Side-chain swaps in a nanobody against a Lamiales C2 domain protein

The starting design is a 120-residue nanobody set against the strands and loops of a C2 domain-containing protein from Lamiales.

The target, possibly one domain of the full protein: MPGLLRISVQRGINLAARNHPKRSPYAAVRISKQILRTHVVRKTVNPEWHDDLTIAVLDPSQPISTVYDINMFSVDEKIGDAEFDIRPFVQAFKMHPNALPNGTITTRILPSSSNCLSEESFIFWKDDNLMQDMCLGLRNFESGQVKLQLRWIDILQGFE

The starting nanobody: QVQLVESGGGLVQPGGSLRLSCAASGFTSNILLMSWVRQAPGEGFEWVSSINNDDDTKDGDSAKGRFTTSRDDAKNTLYLQMSNLQPEDTGVYYCATITLISPSRYRHSWGQGTQVTVSS

Computed backbone of the complex, before any changes:
Amino acid sequence: MPGLLRISVQRGINLAARNHPKRSPYAAVRISKQILRTHVVRKTVNPEWHDDLTIAVLDPSQPISTVYDINMFSVDEKIGDAEFDIRPFVQAFKMHPNALPNGTITTRILPSSSNCLSEESFIFWKDDNLMQDMCLGLRNFESGQVKLQLRWIDILQGFE
Amino acid sequence: QVQLVESGGGLVQPGGSLRLSCAASGFTSNILLMSWVRQAPGEGFEWVSSINNDDDTKDGDSAKGRFTTSRDDAKNTLYLQMSNLQPEDTGVYYCATITLISPSRYRHSWGQGTQVTVSS
Repeated sequence: MPGLLRISVQRGINLAARNHPKRSPYAAVRISKQILRTHVVRKTVNPEWHDDLTIAVLDPSQPISTVYDINMFSVDEKIGDAEFDIRPFVQAFKMHPNALPNGTITTRILPSSSNCLSEESFIFWKDDNLMQDMCLGLRNFESGQVKLQLRWIDILQGFE
Repeated sequence: QVQLVESGGGLVQPGGSLRLSCAASGFTSNILLMSWVRQAPGEGFEWVSSINNDDDTKDGDSAKGRFTTSRDDAKNTLYLQMSNLQPEDTGVYYCATITLISPSRYRHSWGQGTQVTVSS
């Protein structure tokens, strides 16, 4: 059953750029054929975006063969990038199509050499929503992280 | 907001065909998904099919192979071509949309439905 994937791009952590201490970062997220962007937060290395980026997903049961990526930009240059894989999130939704009690964790994903996670990521239920928290380390950058949250919204939600 | 009006329902015999239409009006530029949803008498709602802004479609298990979802070039009218209808397809067919109001907010909109009855 189709739904909406909501990506809450929450904040950046220590996005210190080489020789550019007064950066004004935004995040650009590439999902399939779309590029979605946060607003710019001026003159900070710790931006608080809290932007929701929403995409329609027709078939959550299909393997999503592409890794979604986040590119960090400032006025002058790209700061860094990270990728994340939504397949574990989609799989957790298929395994538990009915909402579970608040705080129920269905899946834990550890940082590894094959992902950009900087800390353990949880897939969990809250307020009848399946959610995943992620903290991603930027590639080709000594430090800097981005926090985001995934949420799934099915098409029947709100009909009844 | 979006206003939805379904039409094309009626009484058909088993094996028959119908084409449902859904006219969308109002503020339609932010529609993310358009769907057909049905309700049999005394039953819950069942997802039938959906179409996105790229005209990609997905069908529910009960509709697969028998129903075709499409829309016109203006993207303001949704169609459901139903074939080989059976008595279990009897119900009210609703057009539904998901509209993005803002980056963090969405709205479901529903039509009044159109009755489909499949009986001898």

All structures and changes in binding here are a model's predictions, not experimental observations. Numbering is sequential along each chain, without an antibody scheme.

The binder's CDR3 lies across the target's strands, with I98 against target L4 and I155, and L100 against target T54. Framework residues V37, F45, W47 and W110 meet the two ends of the target chain, while K58 in CDR2 pairs with target D59. Each trial alters the best design so far, called the parent.

Trial 1 makes L33→W/K58→L/I98→V. In CDR1, L33 grazes target P2, L58 and I155; K58 touches target L58 and D59, and I98 target L4 and I155. The set is predicted to be harmless but no help, and the parent stays. W33 spreads over target P2, G3, L4, A56 and I155, while the salt bridge disappears and V98 loses target I155. Gains and losses may cancel.

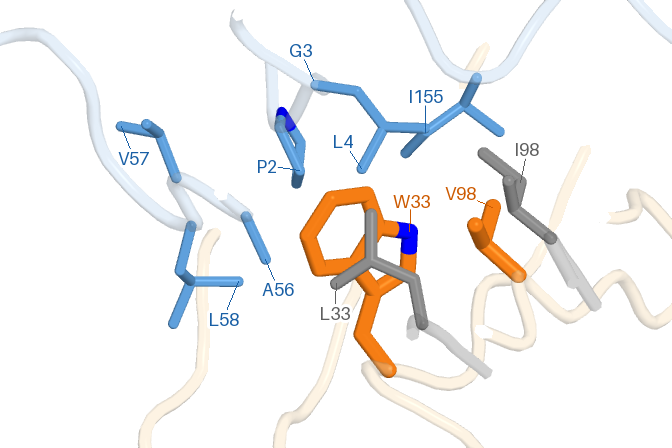
L33→W and I98→V near target P2, L4 and I155, with old side chains gray, new ones orange and target residues blue. These views use one predicted model apiece and draw its polar contacts as dashes; a bond that most other predictions lack is treated as absent in the text.

Trial 2 combines D54→V/D56→E/I98→L. In CDR2, D54 has no steady partner and D56 only brushes target L58; I98 rests on target L4 and I155. Predicted affinity is higher, and this becomes the parent. V54 and E56 both lie against target K33, E56 hydrogen-bonds to target S32, and L98 keeps the same partners. The new hold on this target loop is a plausible cause, though no swap is tested alone.

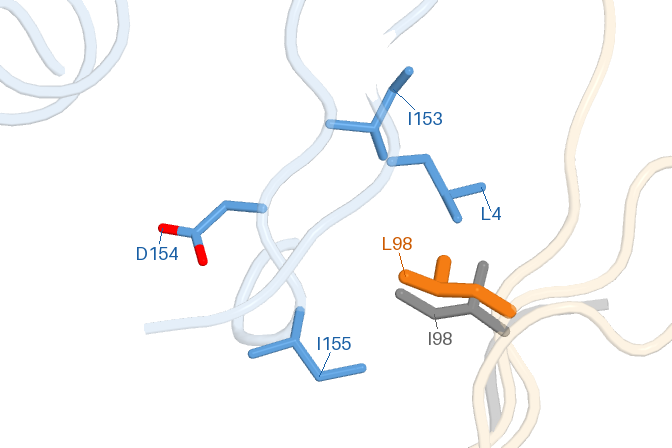
I98→L beside target L4 and I155.

Trial 3 makes H108→R in CDR3, where histidine leans on target Q157 and hydrogen-bonds to its backbone. Computed binding goes up, and the swap is carried forward. Arginine keeps those contacts and adds a bond to the backbone of target D154. Its length and multiple hydrogen-bond donors probably let it bridge the two sites.

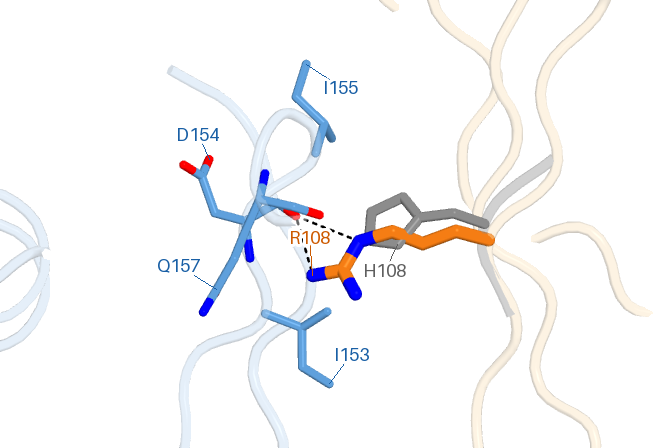
H108→R beside target D154 and Q157.

Trial 4 tries T57→Y/S104→L/R105→E. T57 in CDR2 skims target L58. In CDR3, S104 touches target D52 and has a backbone hydrogen bond with target R6, which R105 grazes. Predicted affinity is about unchanged, and the parent stays. L104 makes only faint contact and E105 none that lasts, suggesting that this edge of the interface contributes little.

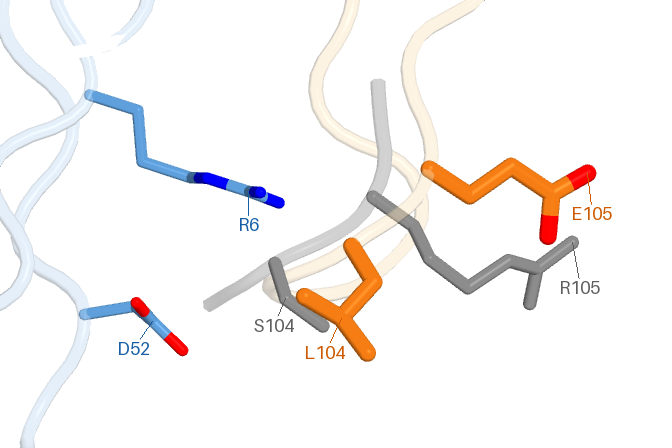
S104→L and R105→E near target R6 and D52.

Trial 5 makes S35→L at a CDR1 position that just reaches target I155. The swap is predicted to be very harmful and is dropped. Leucine presses on target I155, but binder L33 loses target G3. The larger side chain may crowd a tight space and displace its neighbors.

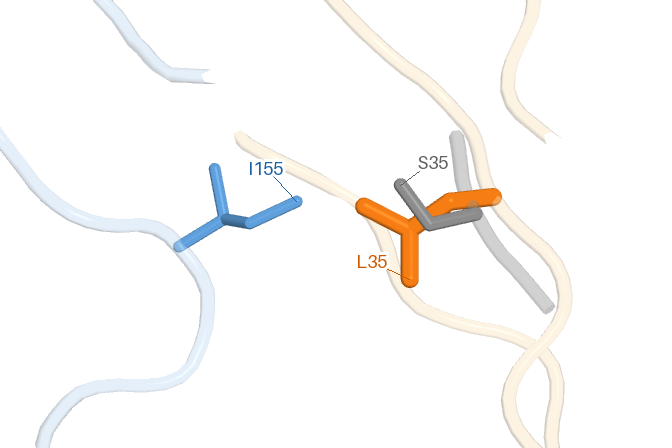
S35→L beside target I155.

Trial 6, R108→Y, replaces the arginine bonded to the backbone of target D154 and Q157. Computed binding goes down sharply, so arginine stays. Tyrosine bonds to the backbone of target I155 and lies along target I155, Q157 and G158. These contacts apparently cannot replace arginine's bridge or its positive charge.

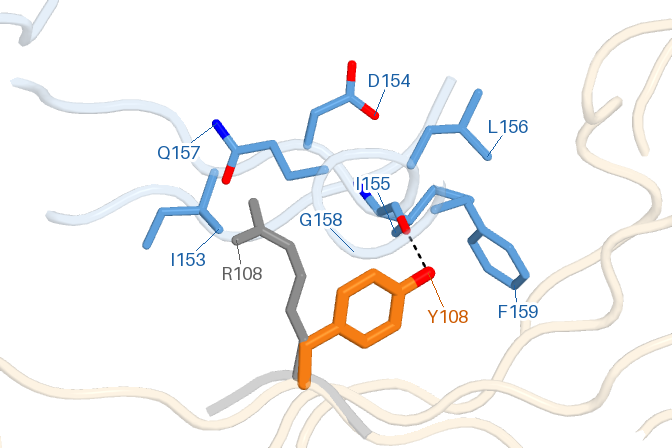
R108→Y along target I153 to F159.

Trial 7 combines S50→Y/N53→D/S104→F. In CDR2, S50 sits against target P2 and N53 brushes target Q34; S104 meets target R6 and D52. The variant is expected to be a much weaker binder and is discarded. The model cannot place it reliably, so contacts offer no explanation.

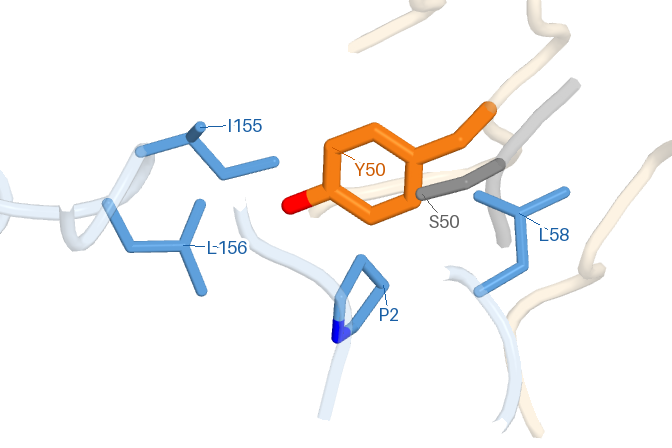
S50→Y near target P2, L58 and I155.

Trial 8 makes S50→E/N53→Y/K58→P, changing the same neighbors of target P2 and Q34 along with the lysine paired with target D59. It is far inferior by the score and is set aside, again without a dependable binding arrangement. Larger residues may not fit at binder position 50, or proline may distort the backbone, but neither idea is tested separately.

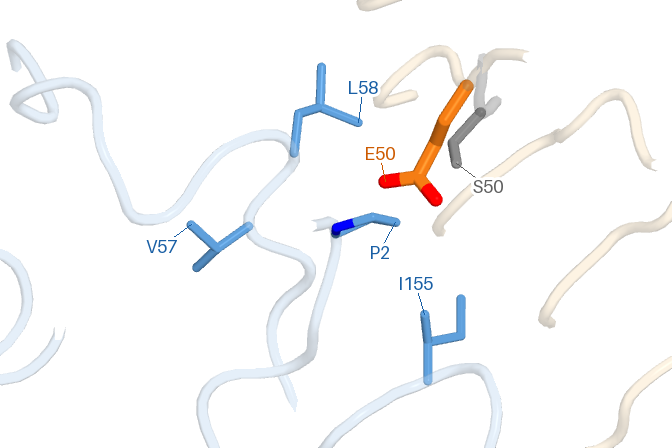
S50→E near target P2, L58 and I155.

Trial 9 tries L32→I/V54→I/R108→A. L32 in CDR1 touches target L4 and T54, V54 touches target K33, and R108 bridges target D154 and Q157. Predicted affinity is much lower, and the parent stays. The variant's placement is uncertain. Alanine cannot make arginine's side-chain bonds, which is a likely cost, although either isoleucine could also contribute.

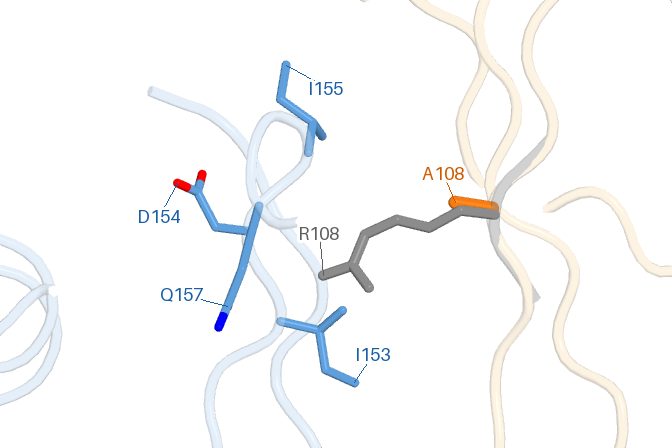
R108→A overlaid on the parent's pose, near target D154 and Q157.

Trial 10 makes K58→F alone, replacing the lysine that touches target L58 and forms a salt bridge with target D59. Computed binding holds about level, and the swap is not kept. The ring contacts target P2, L58 and D59, so nonpolar packing may make up for the lost charge pair.

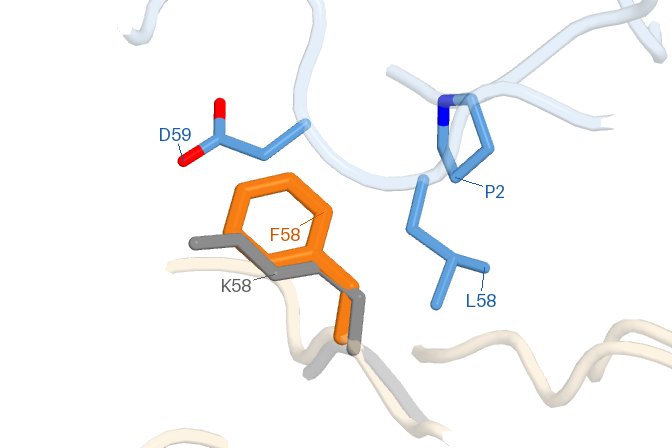
K58→F among target P2, L58 and D59.

Trial 11, R105→L, changes a residue in glancing contact with target R6. It is predicted to be harmless, without benefit, and the parent stays. Like glutamate earlier, leucine finds no steady partner, so this side chain probably matters little to the interface.

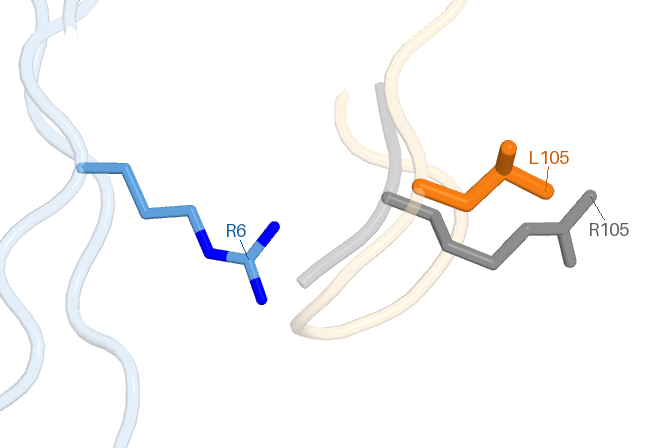
R105→L near target R6.

Trial 12 combines N53→R/Y106→F/R108→E. N53 grazes target Q34, Y106 in CDR3 rests on target I153, and R108 holds the target backbone. The set is predicted to be very harmful and is dropped. F106 adds target L4 and T54, but R53 has no stable contact, E108 loses the hydrogen bonds, and some framework packing on target L156 and F159 disappears. Glutamate is a reasonable suspect, since its charged side chain cannot donate bonds to backbone carbonyls, but its effect is not isolated.

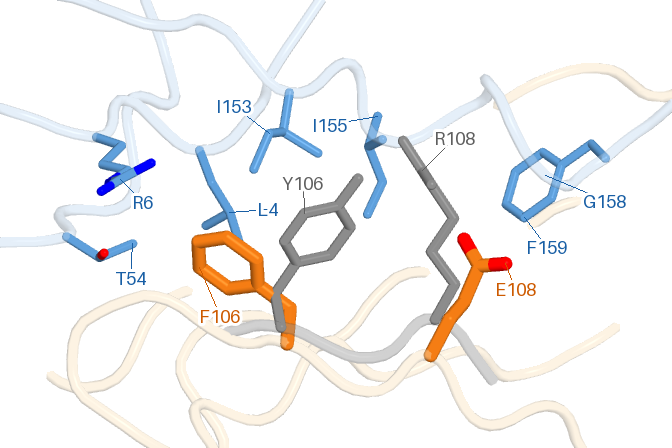
R108→E and Y106→F near target L4, I153 and I155.

Trial 13 tests T57→Y by itself, at the fringe of target L58. The variant is about equal by the score and is not adopted. Tyrosine also only skims that leucine, so its extra surface seems to go unused.

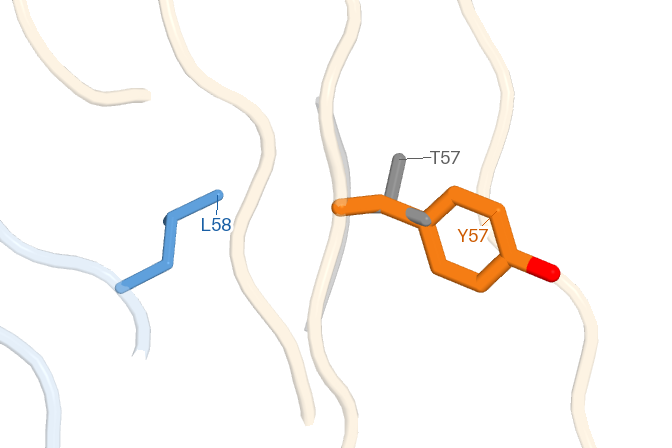
T57→Y near target L58.

Trial 14 makes L98→F where leucine sits against target L4 and I155. Predicted affinity hardly moves, and leucine stays. Phenylalanine also reaches target I153, but binder L33 and S50 lose target G3 and P2, respectively. The hydrophobic patch seems to accept a ring at some cost to nearby packing.

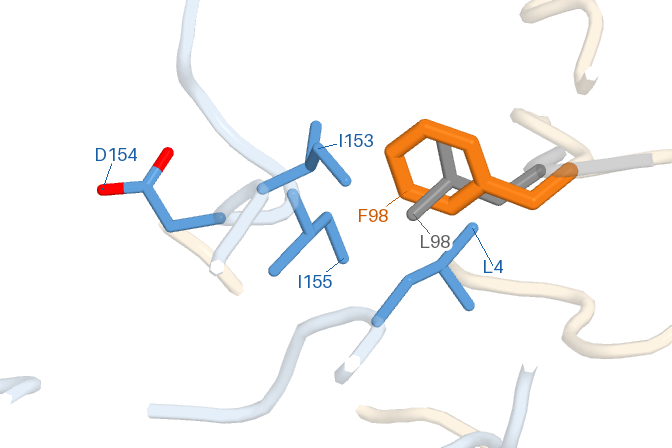
L98→F among target L4, I153 and I155.

Trial 15, N52→F, alters a CDR2 residue lying against target L58. Computed binding goes down steeply, and the swap is rejected. The ring adds target Q34 and A56, yet binder V54 loses target K33, E56 loses a bond to that lysine's backbone, and binder L32 loses target T54. Its bulk probably pushes neighboring contacts apart.

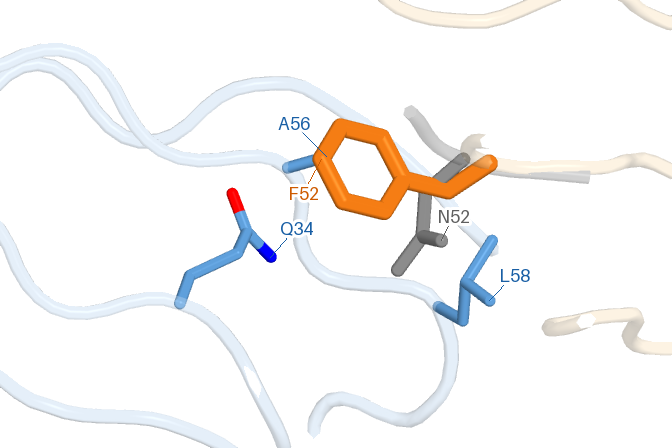
N52→F beside target Q34, A56 and L58.

Trial 16 makes Y106→T, replacing the ring that rests on target I153. The variant is expected to be a stronger binder and becomes the parent. Threonine touches both target L4 and I153, and binder L33 gains target I155, although E56 loses its bond to the backbone of target K33. The smaller, branched side chain may let the hydrophobic surfaces settle closer.

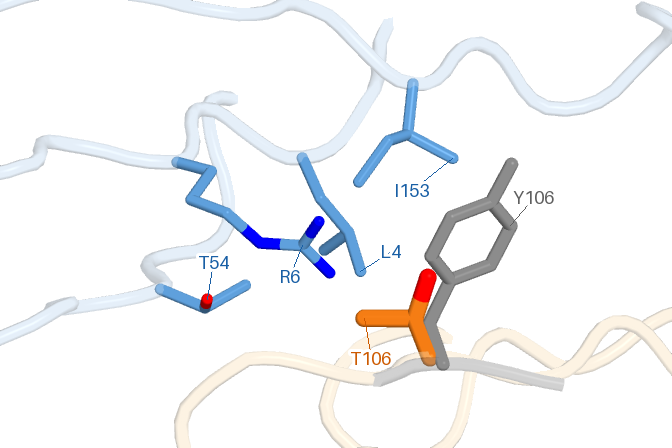
Y106→T near target L4 and I153.

The best design overall carries D54→V/D56→E/I98→L/Y106→T/H108→R. Its predicted affinity is far higher than the starting design's, and its interface is modelled with confidence.

Its sequence: QVQLVESGGGLVQPGGSLRLSCAASGFTSNILLMSWVRQAPGEGFEWVSSINNVDETKDGDSAKGRFTTSRDDAKNTLYLQMSNLQPEDTGVYYCATLTLISPSRTRRSWGQGTQVTVSS

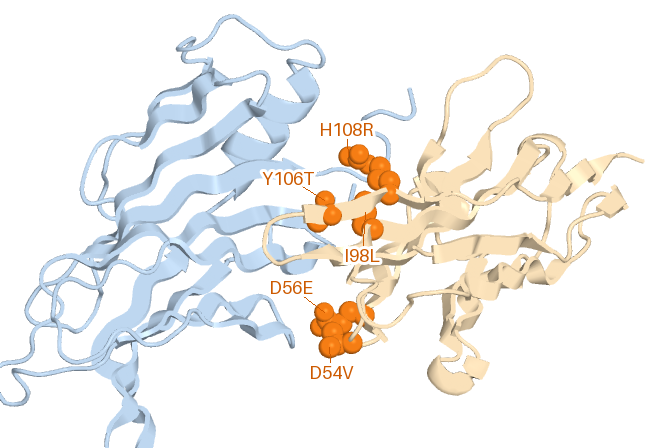
The final complex, with the target pale blue, the binder pale orange and side chains that differ from the start as orange spheres.

The predictions favor a binder that covers the target's hydrophobic L4, I153 and I155, using nonpolar side chains at binder positions 32, 33 and 98 and a compact threonine at 106. They favor arginine at 108 to bond to the backbone of target D154 and Q157. Binder V54 and E56, favored as a set with L98, engage target S32 and K33, while the nonpolar framework residues V37, F45, W47 and W110 cover the target's chain ends.

Binder positions 57, 58, 104 and 105 tolerate some substitutions without predicted gain. The predictions argue against leucine at 35, phenylalanine at 52 and tyrosine at 108, and, less separably, against alanine or glutamate at 108 and the combinations that alter 50 and 53. Across this surface, they favor side chains that fit the available space over added bulk.